Interviewer: This site on a methyltransferase from Thermoprotei mixes greasy side chains with charges and exposed backbone. How does a binder cover the first while repaying the others for the water they lose?

The target is: MGCRVKEYYRPSKEVCIKGLNISLGSSKLVIDVYECVYLPSDDTYLLIDAVLSDLRGSLSGVKALEIGSGSGLVSLVLAHYGAEVISIDISPHAVYNTLINSLMNRLNAIDVIQGHGTSMIRSSRLFDLIVFNPPYLPCEDSDDWLDISWCGGRGGVDVLCGVVEGLSKLLKCGGYLYVVLSSLGDVGRALNELHRVGFRCVLKSLKHIFFEDIAVYRCVNEC

The starting minibinder, 93 residues long, is: MPDFDFDDFDFDNDDDFIEALEDGVPQDTFRVLRALRAVKEGNFDEAEFLLERIKELAPDPLADALDEFLEEYFGRGNPPTFEELKDLFEQFA

Backbone model:
Amino acid sequence: MGCRVKEYYRPSKEVCIKGLNISLGSSKLVIDVYECVYLPSDDTYLLIDAVLSDLRGSLSGVKALEIGSGSGLVSLVLAHYGAEVISIDISPHAVYNTLINSLMNRLNAIDVIQGHGTSMIRSSRLFDLIVFNPPYLPCEDSDDWLDISWCGGRGGVDVLCGVVEGLSKLLKCGGYLYVVLSSLGDVGRALNELHRVGFRCVLKSLKHIFFEDIAVYRCVNEC
Amino acid sequence: MPDFDFDDFDFDNDDDFIEALEDGVPQDTFRVLRALRAVKEGNFDEAEFLLERIKELAPDPLADALDEFLEEYFGRGNPPTFEELKDLFEQFA
Repeated sequence: MGCRVKEYYRPSKEVCIKGLNISLGSSKLVIDVYECVYLPSDDTYLLIDAVLSDLRGSLSGVKALEIGSGSGLVSLVLAHYGAEVISIDISPHAVYNTLINSLMNRLNAIDVIQGHGTSMIRSSRLFDLIVFNPPYLPCEDSDDWLDISWCGGRGGVDVLCGVVEGLSKLLKCGGYLYVVLSSLGDVGRALNELHRVGFRCVLKSLKHIFFEDIAVYRCVNEC
Repeated sequence: MPDFDFDDFDFDNDDDFIEALEDGVPQDTFRVLRALRAVKEGNFDEAEFLLERIKELAPDPLADALDEFLEEYFGRGNPPTFEELKDLFEQFA
């Protein structure tokens, strides 16, 4: 398995899914999903739909941040509707995959940074919109990039809880955070931490999948 | 900004961009290549976005030069040519 974390490594050129089509009204995006990168799944699509359901024409003039870009699909959707997007992912495979997909779709208003959480951005109150699909499965530590894409730590929320302060500082007052939470994790703890740092969250979308609820919360930064 | 031969790069060819990524061209260099193509294609809003990103990540000499460049061209509504932007980056190669 070529997904080990042990040192910085050139990303795999192997494509797991080639030419995945995403329909956006009369337009489409075509993406490749590379080895060691989280495959867009129900949580990804629920997040996209939640953001688009609030869309009022376009995202022109919107500065957006995505934490954990993965294949870049969410960032590409935001840029397709006119946002300027900064994307952050700890995985070099995800960074490569997002860049390739931005090139393939000619969506050049996306900048991708390899980094941990929000630590690579020092400016405060920069973004109008943040989207975050944190890894939300309870798990032990992993040294595999693919496992890191879904491993949320203790109670499935350690990754999210580790960045809520940064999210609050980066998002404009009155700005929106869309975040995915799973019933497999400690949703209560996640929501309490978001509230503590100044967010007010409402349930935006929910999908029942087998024995799990996947939810998207829309959170306004009340500062 | 690394030693990159912009004259050997085909900015109209997606395969050259893909090859650069596959060959491990540093992300800073890749941002420069994207900004140059944006200018060449007349996508000046995208070019300005990318140049601001490059400036924010650059060492002070390049960041200062980009600050002046952004003001001179985009701040005054006179977008640069491809050659003007390429010449800027070649000064720091």

Designer: Its helix 1 lies against target Tyr96, Leu99, Ile100 and Leu103, while helices 2 and 3 bring arginines to target Asp111. Nothing here is measured; every structure and outcome is computed.

Interviewer: Each step is compared with the working design, the best so far. Is D14W a tighter or a looser binder?

Designer: Far looser, by prediction. Binder Asp14 in helix 1 forms a salt bridge with target Arg106. Tryptophan instead rests on target Leu103 and Met104, and binder Phe17 loses Leu103. It may sacrifice a charge pair merely to displace a neighbour.

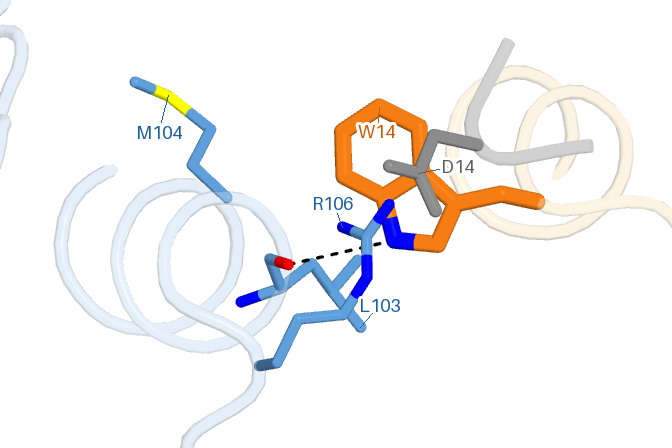
D14W beside target Leu103, Met104 and Arg106, with the old side chain gray, the new one orange and target residues blue. Here and below, any dashes link polar atoms that lie close in one sampled model; the text follows the consensus of the predictions, so the two can differ.

Interviewer: I18M/D23N/V25P/L50Q would impair recognition. True?

Designer: True, severely, and the prediction finds no reliable placement. Binder Ile18 normally covers target Ile100, while the other positions contribute little contact. Disturbing that fit could matter, but no swap is isolated.

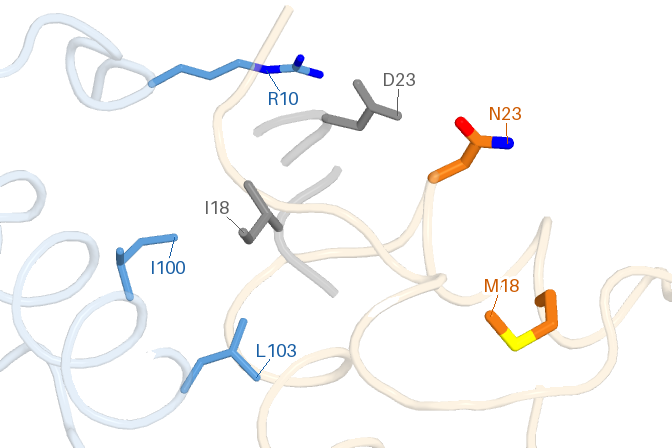
I18M/D23N laid onto the earlier pose, near target Arg10, Ile100 and Leu103.

Interviewer: Does L50P weaken the interaction?

Designer: No, it is predicted to tighten, and joins the working design. Both residues at this helix 3 position only graze target Asn108. Binder Arg34 trades its hydrogen bond to the Asn108 backbone for bonds to target Ser102 and the Leu107 backbone, and binder Arg37 settles against target Arg106. Proline may adjust how the helices sit.

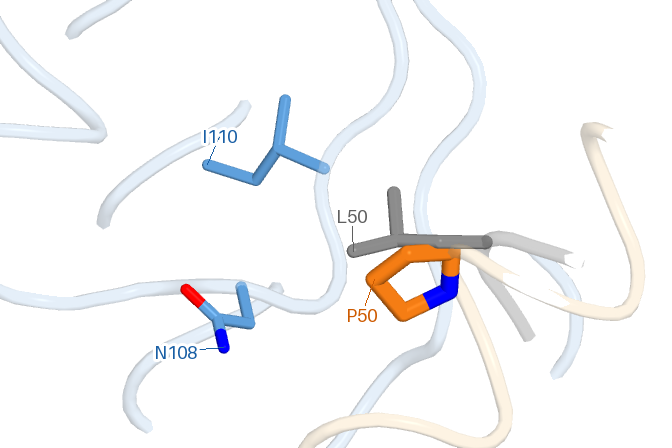
L50P near target Asn108 and Ile110.

Interviewer: R53Y: keep or toss?

Designer: Toss; predicted binding worsens greatly. Binder Arg53 in helix 3 lies on target Ile86 and pairs with Asp111. Tyrosine touches target Ile86 and Ile113, but that packing apparently does not repay the lost salt bridge here.

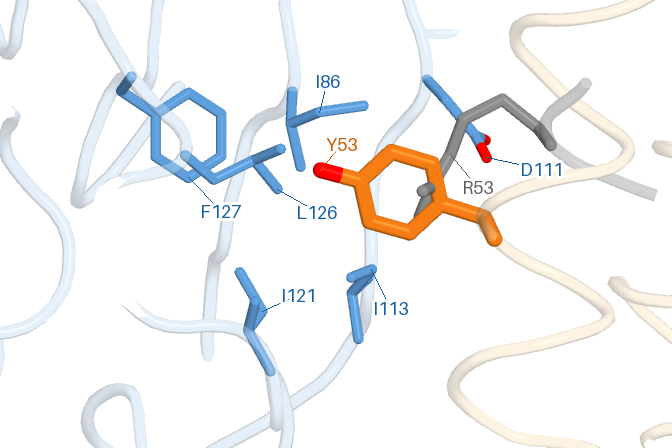
R53Y among target Ile86, Asp111, Ile113, Ile121, Leu126 and Phe127.

Interviewer: Is E22K/R31Y/R37H/R53G tighter or looser?

Designer: Much looser in the model, with no dependable pose. Binder Arg31 and Arg53 both give up their charge pairing with target Asp111, and binder Glu22 turns positive beside target Lys13. Either change could hurt.

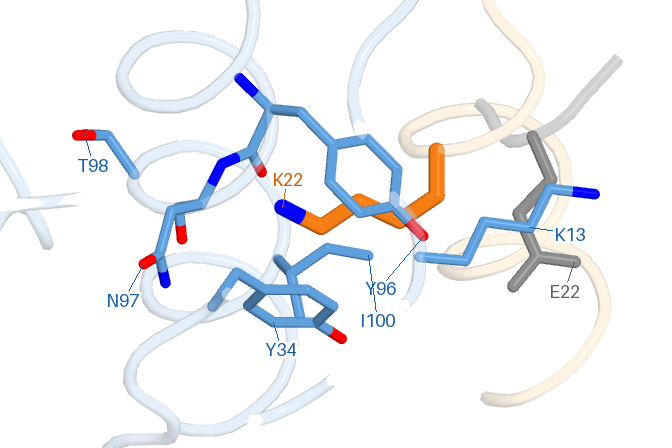
E22K laid onto the earlier pose, near target Lys13, Tyr34 and Tyr96.

Interviewer: E56Y would impair recognition. True?

Designer: True, the predicted loss is large. Binder Glu56 in helix 3 brushes target Ser123, and tyrosine only skims it and Arg122. These contacts do not explain the drop.

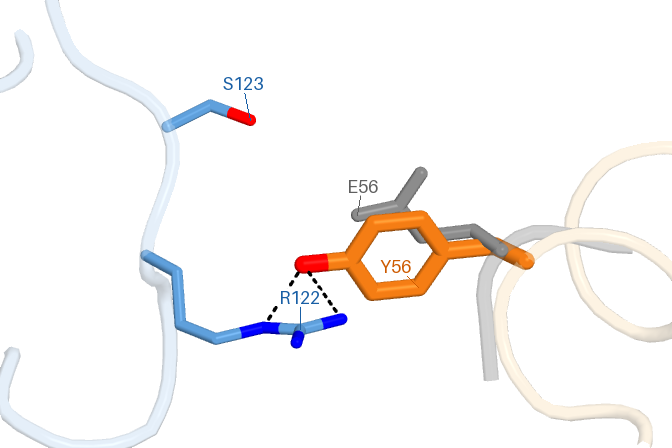
E56Y near target Arg122 and Ser123.

Interviewer: Does K55L weaken the interaction?

Designer: No, the modelled interaction tightens, so the working design now carries L50P/K55L. Neither residue at this helix 3 position steadily touches the target, and some contacts elsewhere disappear, including binder Asp14's salt bridge. Leucine might stabilize the binder itself; the contacts offer no explanation.

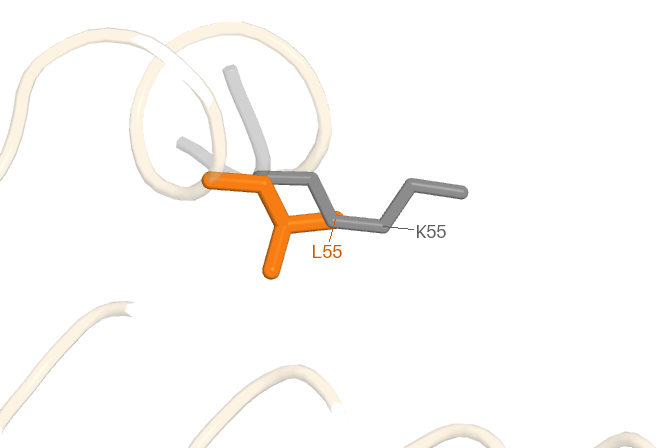
K55L, with no target residue close enough to draw.

Interviewer: D16E/V25P/Q27F/F49Y: keep or toss?

Designer: Toss; computed binding falls sharply and the binder shifts. Binder Phe49 in helix 3 covers target Glu84, Ala109, Ile110 and Asp111, whereas tyrosine hardly reaches Asp111. Binder position 25 also exchanges a backbone hydrogen bond with target Tyr96 for packing against Tyr9. The blame cannot be divided.

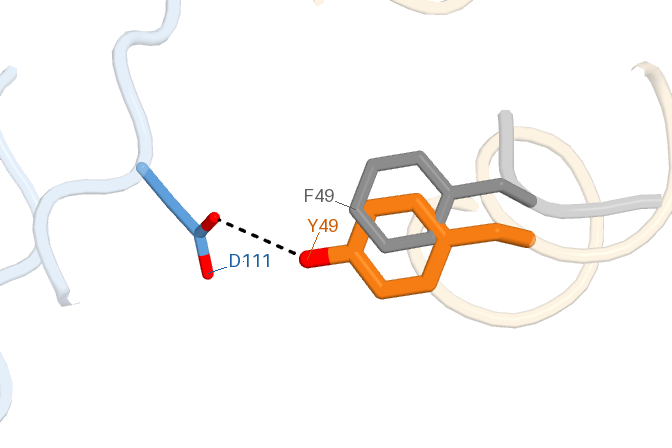
F49Y near target Asp111, with the old binder laid onto the new pose.

Interviewer: Is E22D/F30Y/R37L/F49Y tighter or looser?

Designer: Far looser, by prediction, with no trustworthy placement. At stake are binder Glu22's hydrogen bond to target Tyr34 and the packing of binder Phe30 and Phe49. F49Y recurs, which makes its added hydroxyl suspect, but it again has company.

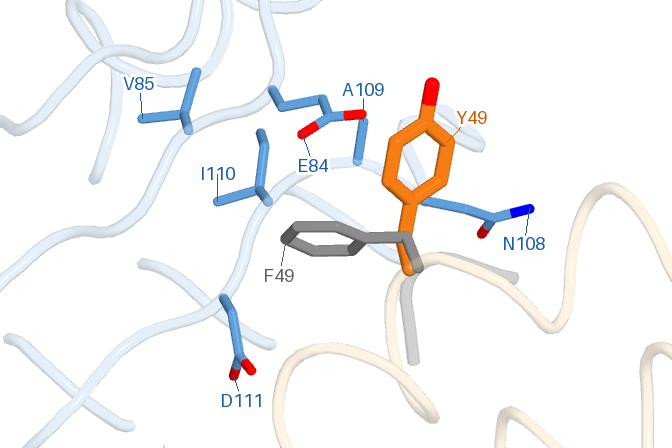
F49Y with target Glu84, Ala109, Ile110 and Asp111.

Interviewer: Q27N would impair recognition. True?

Designer: True, predicted recognition suffers. Binder Gln27 in helix 2 lightly touches target Val95, Tyr96 and the strand from Val112 to Gln114. Asparagine, a carbon shorter, makes no lasting contact, perhaps falling short in this arrangement.

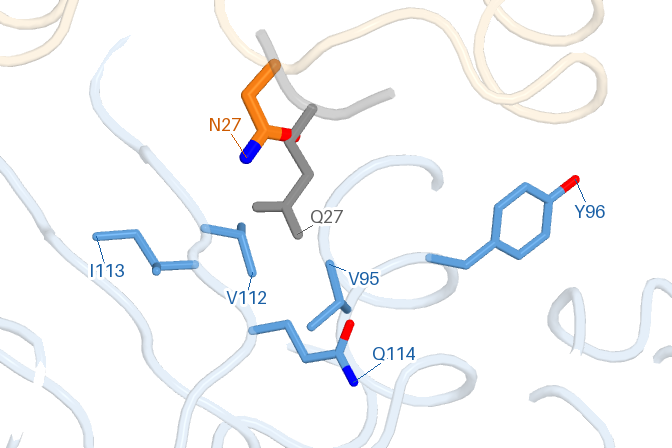
Q27N near target Val95, Tyr96, Val112, Ile113 and Gln114.

Interviewer: Does P50R weaken the interaction?

Designer: Yes, greatly, in the prediction. Binder Pro50 has no stable contact, while arginine hydrogen-bonds to the backbone of target Asn108 and Ile110. Meanwhile binder Phe17 loses target Leu103, and binder Glu22 loses target Tyr34. The cause is unclear, but new hydrogen bonds do not guarantee a gain.

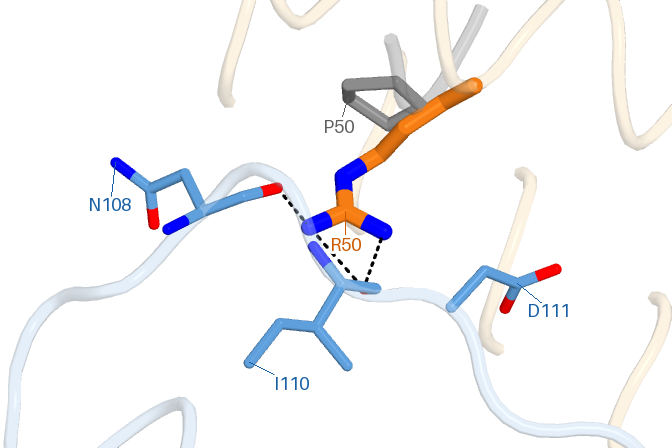
P50R beside target Asn108, Ile110 and Asp111.

Interviewer: F30Y: keep or toss?

Designer: Either; predicted binding is about the same, so phenylalanine stays. Binder Phe30 in helix 2 rests on target Leu99 and Leu103. Tyrosine retains Leu99, which suggests that either ring can serve.

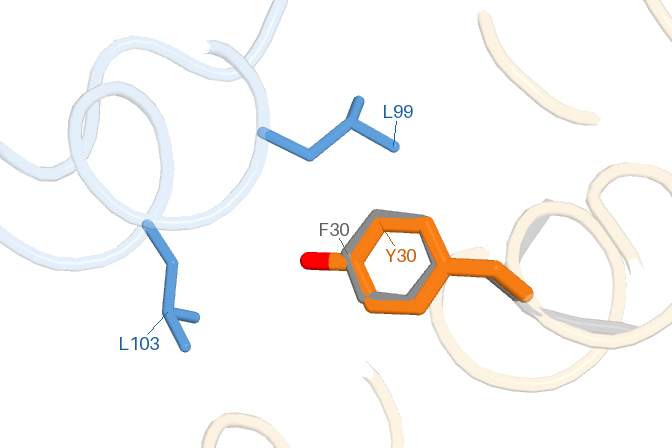
F30Y beside target Leu99 and Leu103.

Interviewer: Is D14K/F30E/R31M/F49M tighter or looser?

Designer: Much looser as modelled, with no convincing pose. Methionine cannot reproduce binder Arg31's salt bridge to target Asp111 or its hydrogen bond to the Val112 backbone. F30E also puts a charge where a ring meets target leucines, and binder position 49 loses its ring. All could contribute.

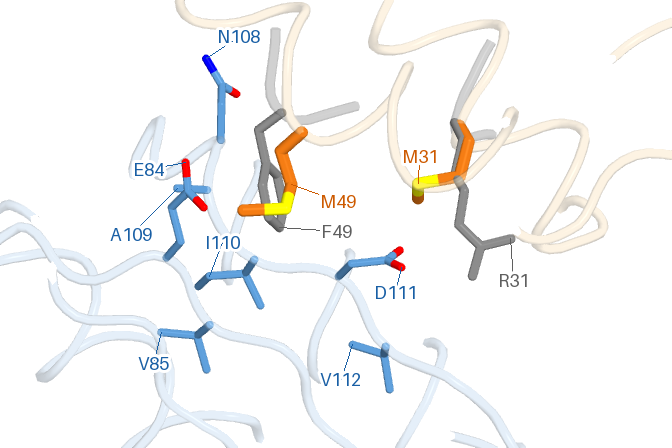
R31M/F49M laid onto the earlier pose, near target Glu84, Ile110, Asp111 and Val112.

Interviewer: I18Y/F30V/R31E/R53Y would impair recognition. True?

Designer: True, heavily, and the predicted placement is uncertain. R53Y already does badly alone, and R31E now sets a negative charge beside target Asp111. Repulsion plausibly adds to disturbed packing at binder positions 18 and 30.

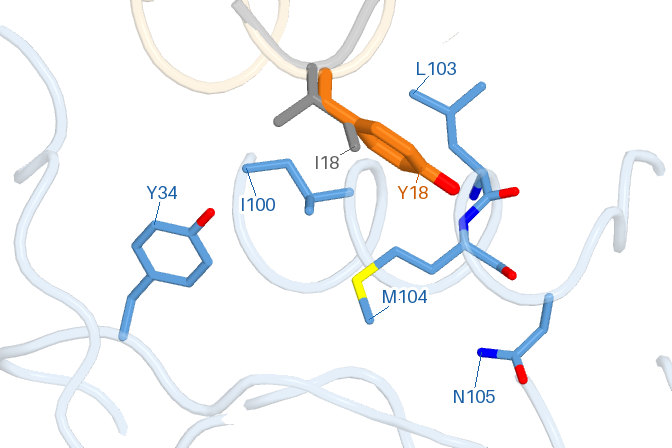
I18Y laid onto the earlier pose, near target Tyr34, Ile100, Leu103 and Met104.

Interviewer: Does Y73H weaken the interaction?

Designer: Yes, it is expected to. Neither residue at this helix 4 position holds the target. Binder Glu22 loses its packing against target Tyr34, but the contacts show no direct cause.

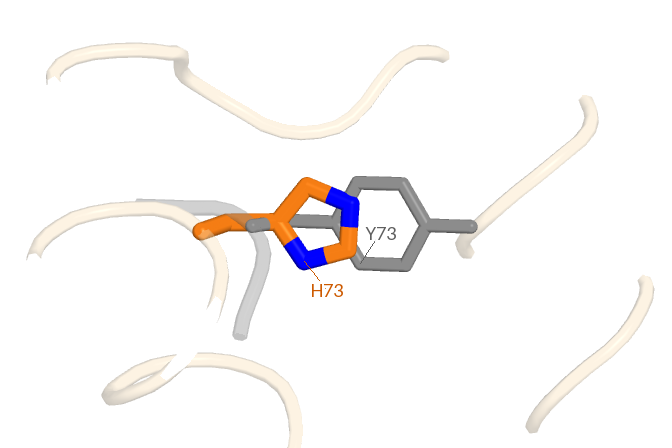
Y73H, with no target residue near enough to show.

Interviewer: L21Y/P26F/F30V/R53N: keep or toss?

Designer: Toss; computed binding is far worse. Binder Leu21 fits against target Tyr96, Leu99 and Ile100, and tyrosine exchanges Ile100 for Val95. Binder Val30 scarcely reaches target Leu99, and binder Asn53 offers target Asp111 a hydrogen bond in place of a salt bridge. Packing and charge pairing probably both suffer.

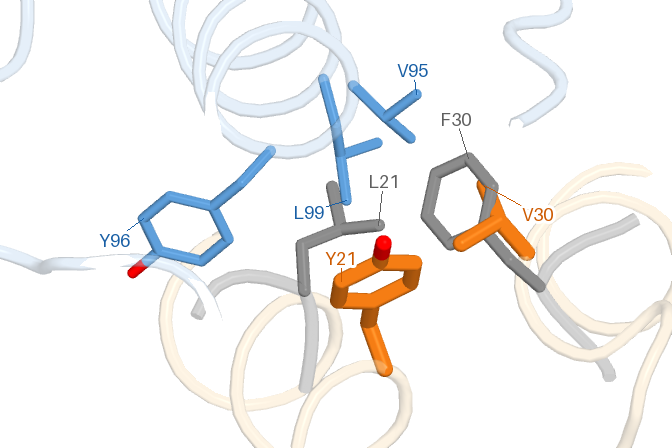
L21Y/F30V near target Val95, Tyr96 and Leu99, with the old binder laid onto the new pose.

Interviewer: Is Q27N/P50R/R53W/Y73H tighter or looser?

Designer: Tighter, by prediction, and all four swaps are carried forward. Binder Trp53 gives up the salt bridge to target Asp111 but spreads from Ile86 across Ile113, Ile121, Leu126 and Phe127, a hydrophobic patch suited to a broad ring. Binder Asn27, unlike the glancing glutamine, hydrogen-bonds to the backbone of target Val112 and Gln114. Binder Arg50 again reaches the backbone of target Asn108 and Ile110, and binder His73 makes no steady contact.

Q27N, P50R and Y73H each hurt alone. Tryptophan may seat the binder so that the polar swaps pay off, but R53W never appears alone, so the credit belongs to the combination.

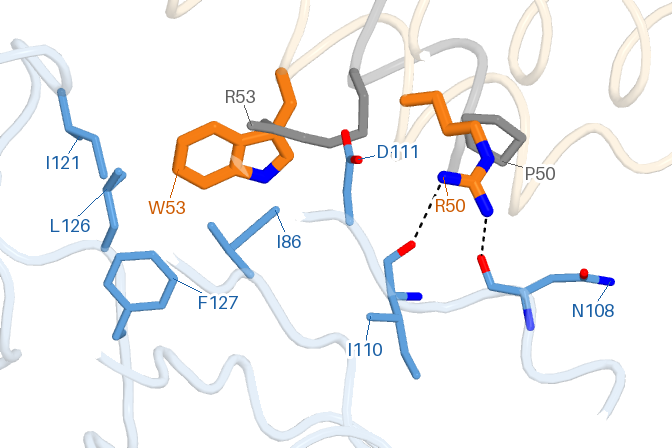
P50R/R53W among target Ile86, Asn108, Ile110, Asp111, Ile121, Leu126 and Phe127.

Interviewer: Which design comes out best overall?

Designer: The one carrying Q27N/L50R/R53W/K55L/Y73H relative to the start. It is predicted to bind far better than the starting design, with a confidently modelled interface.

Its sequence is: MPDFDFDDFDFDNDDDFIEALEDGVPNDTFRVLRALRAVKEGNFDEAEFRLEWILELAPDPLADALDEFLEEHFGRGNPPTFEELKDLFEQFA

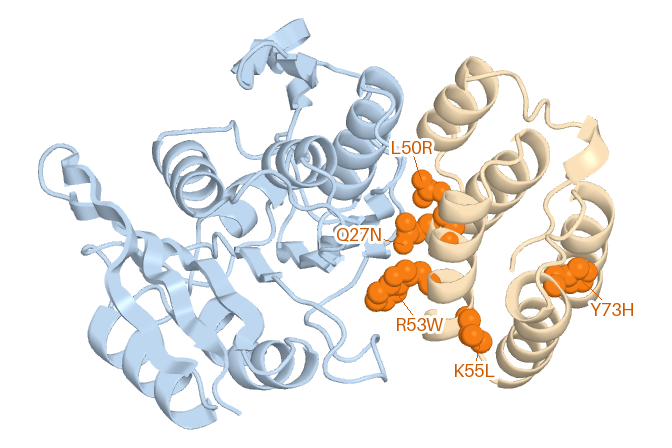
The final complex, with the target pale blue, the binder pale orange and side chains that differ from the start as orange spheres.

Interviewer: What does this target want from a binder?

Designer: The predictions favor covering two hydrophobic patches. Aliphatic binder Ile18 and Leu21, with phenylalanine or tyrosine at 30, cover the target helix around Leu99 and Ile100. Aromatic binder Phe49 and Trp53 cover the region around target Ile86. Between them, the predictions favor binder Arg31 paired with target Asp111, and at the edge binder Asp14 facing target Arg106. Binder Asn27 and Arg50 supply hydrogen bonds to the target's backbone, but are favored only in the combination that includes Trp53. Binder Leu55 helps without touching.

They disfavor tryptophan at binder position 14 and lone tyrosine swaps at 53 or 56. Less certainly, because those swaps come in groups, they argue against removing binder Arg31, shrinking or charging position 30, and replacing Phe49.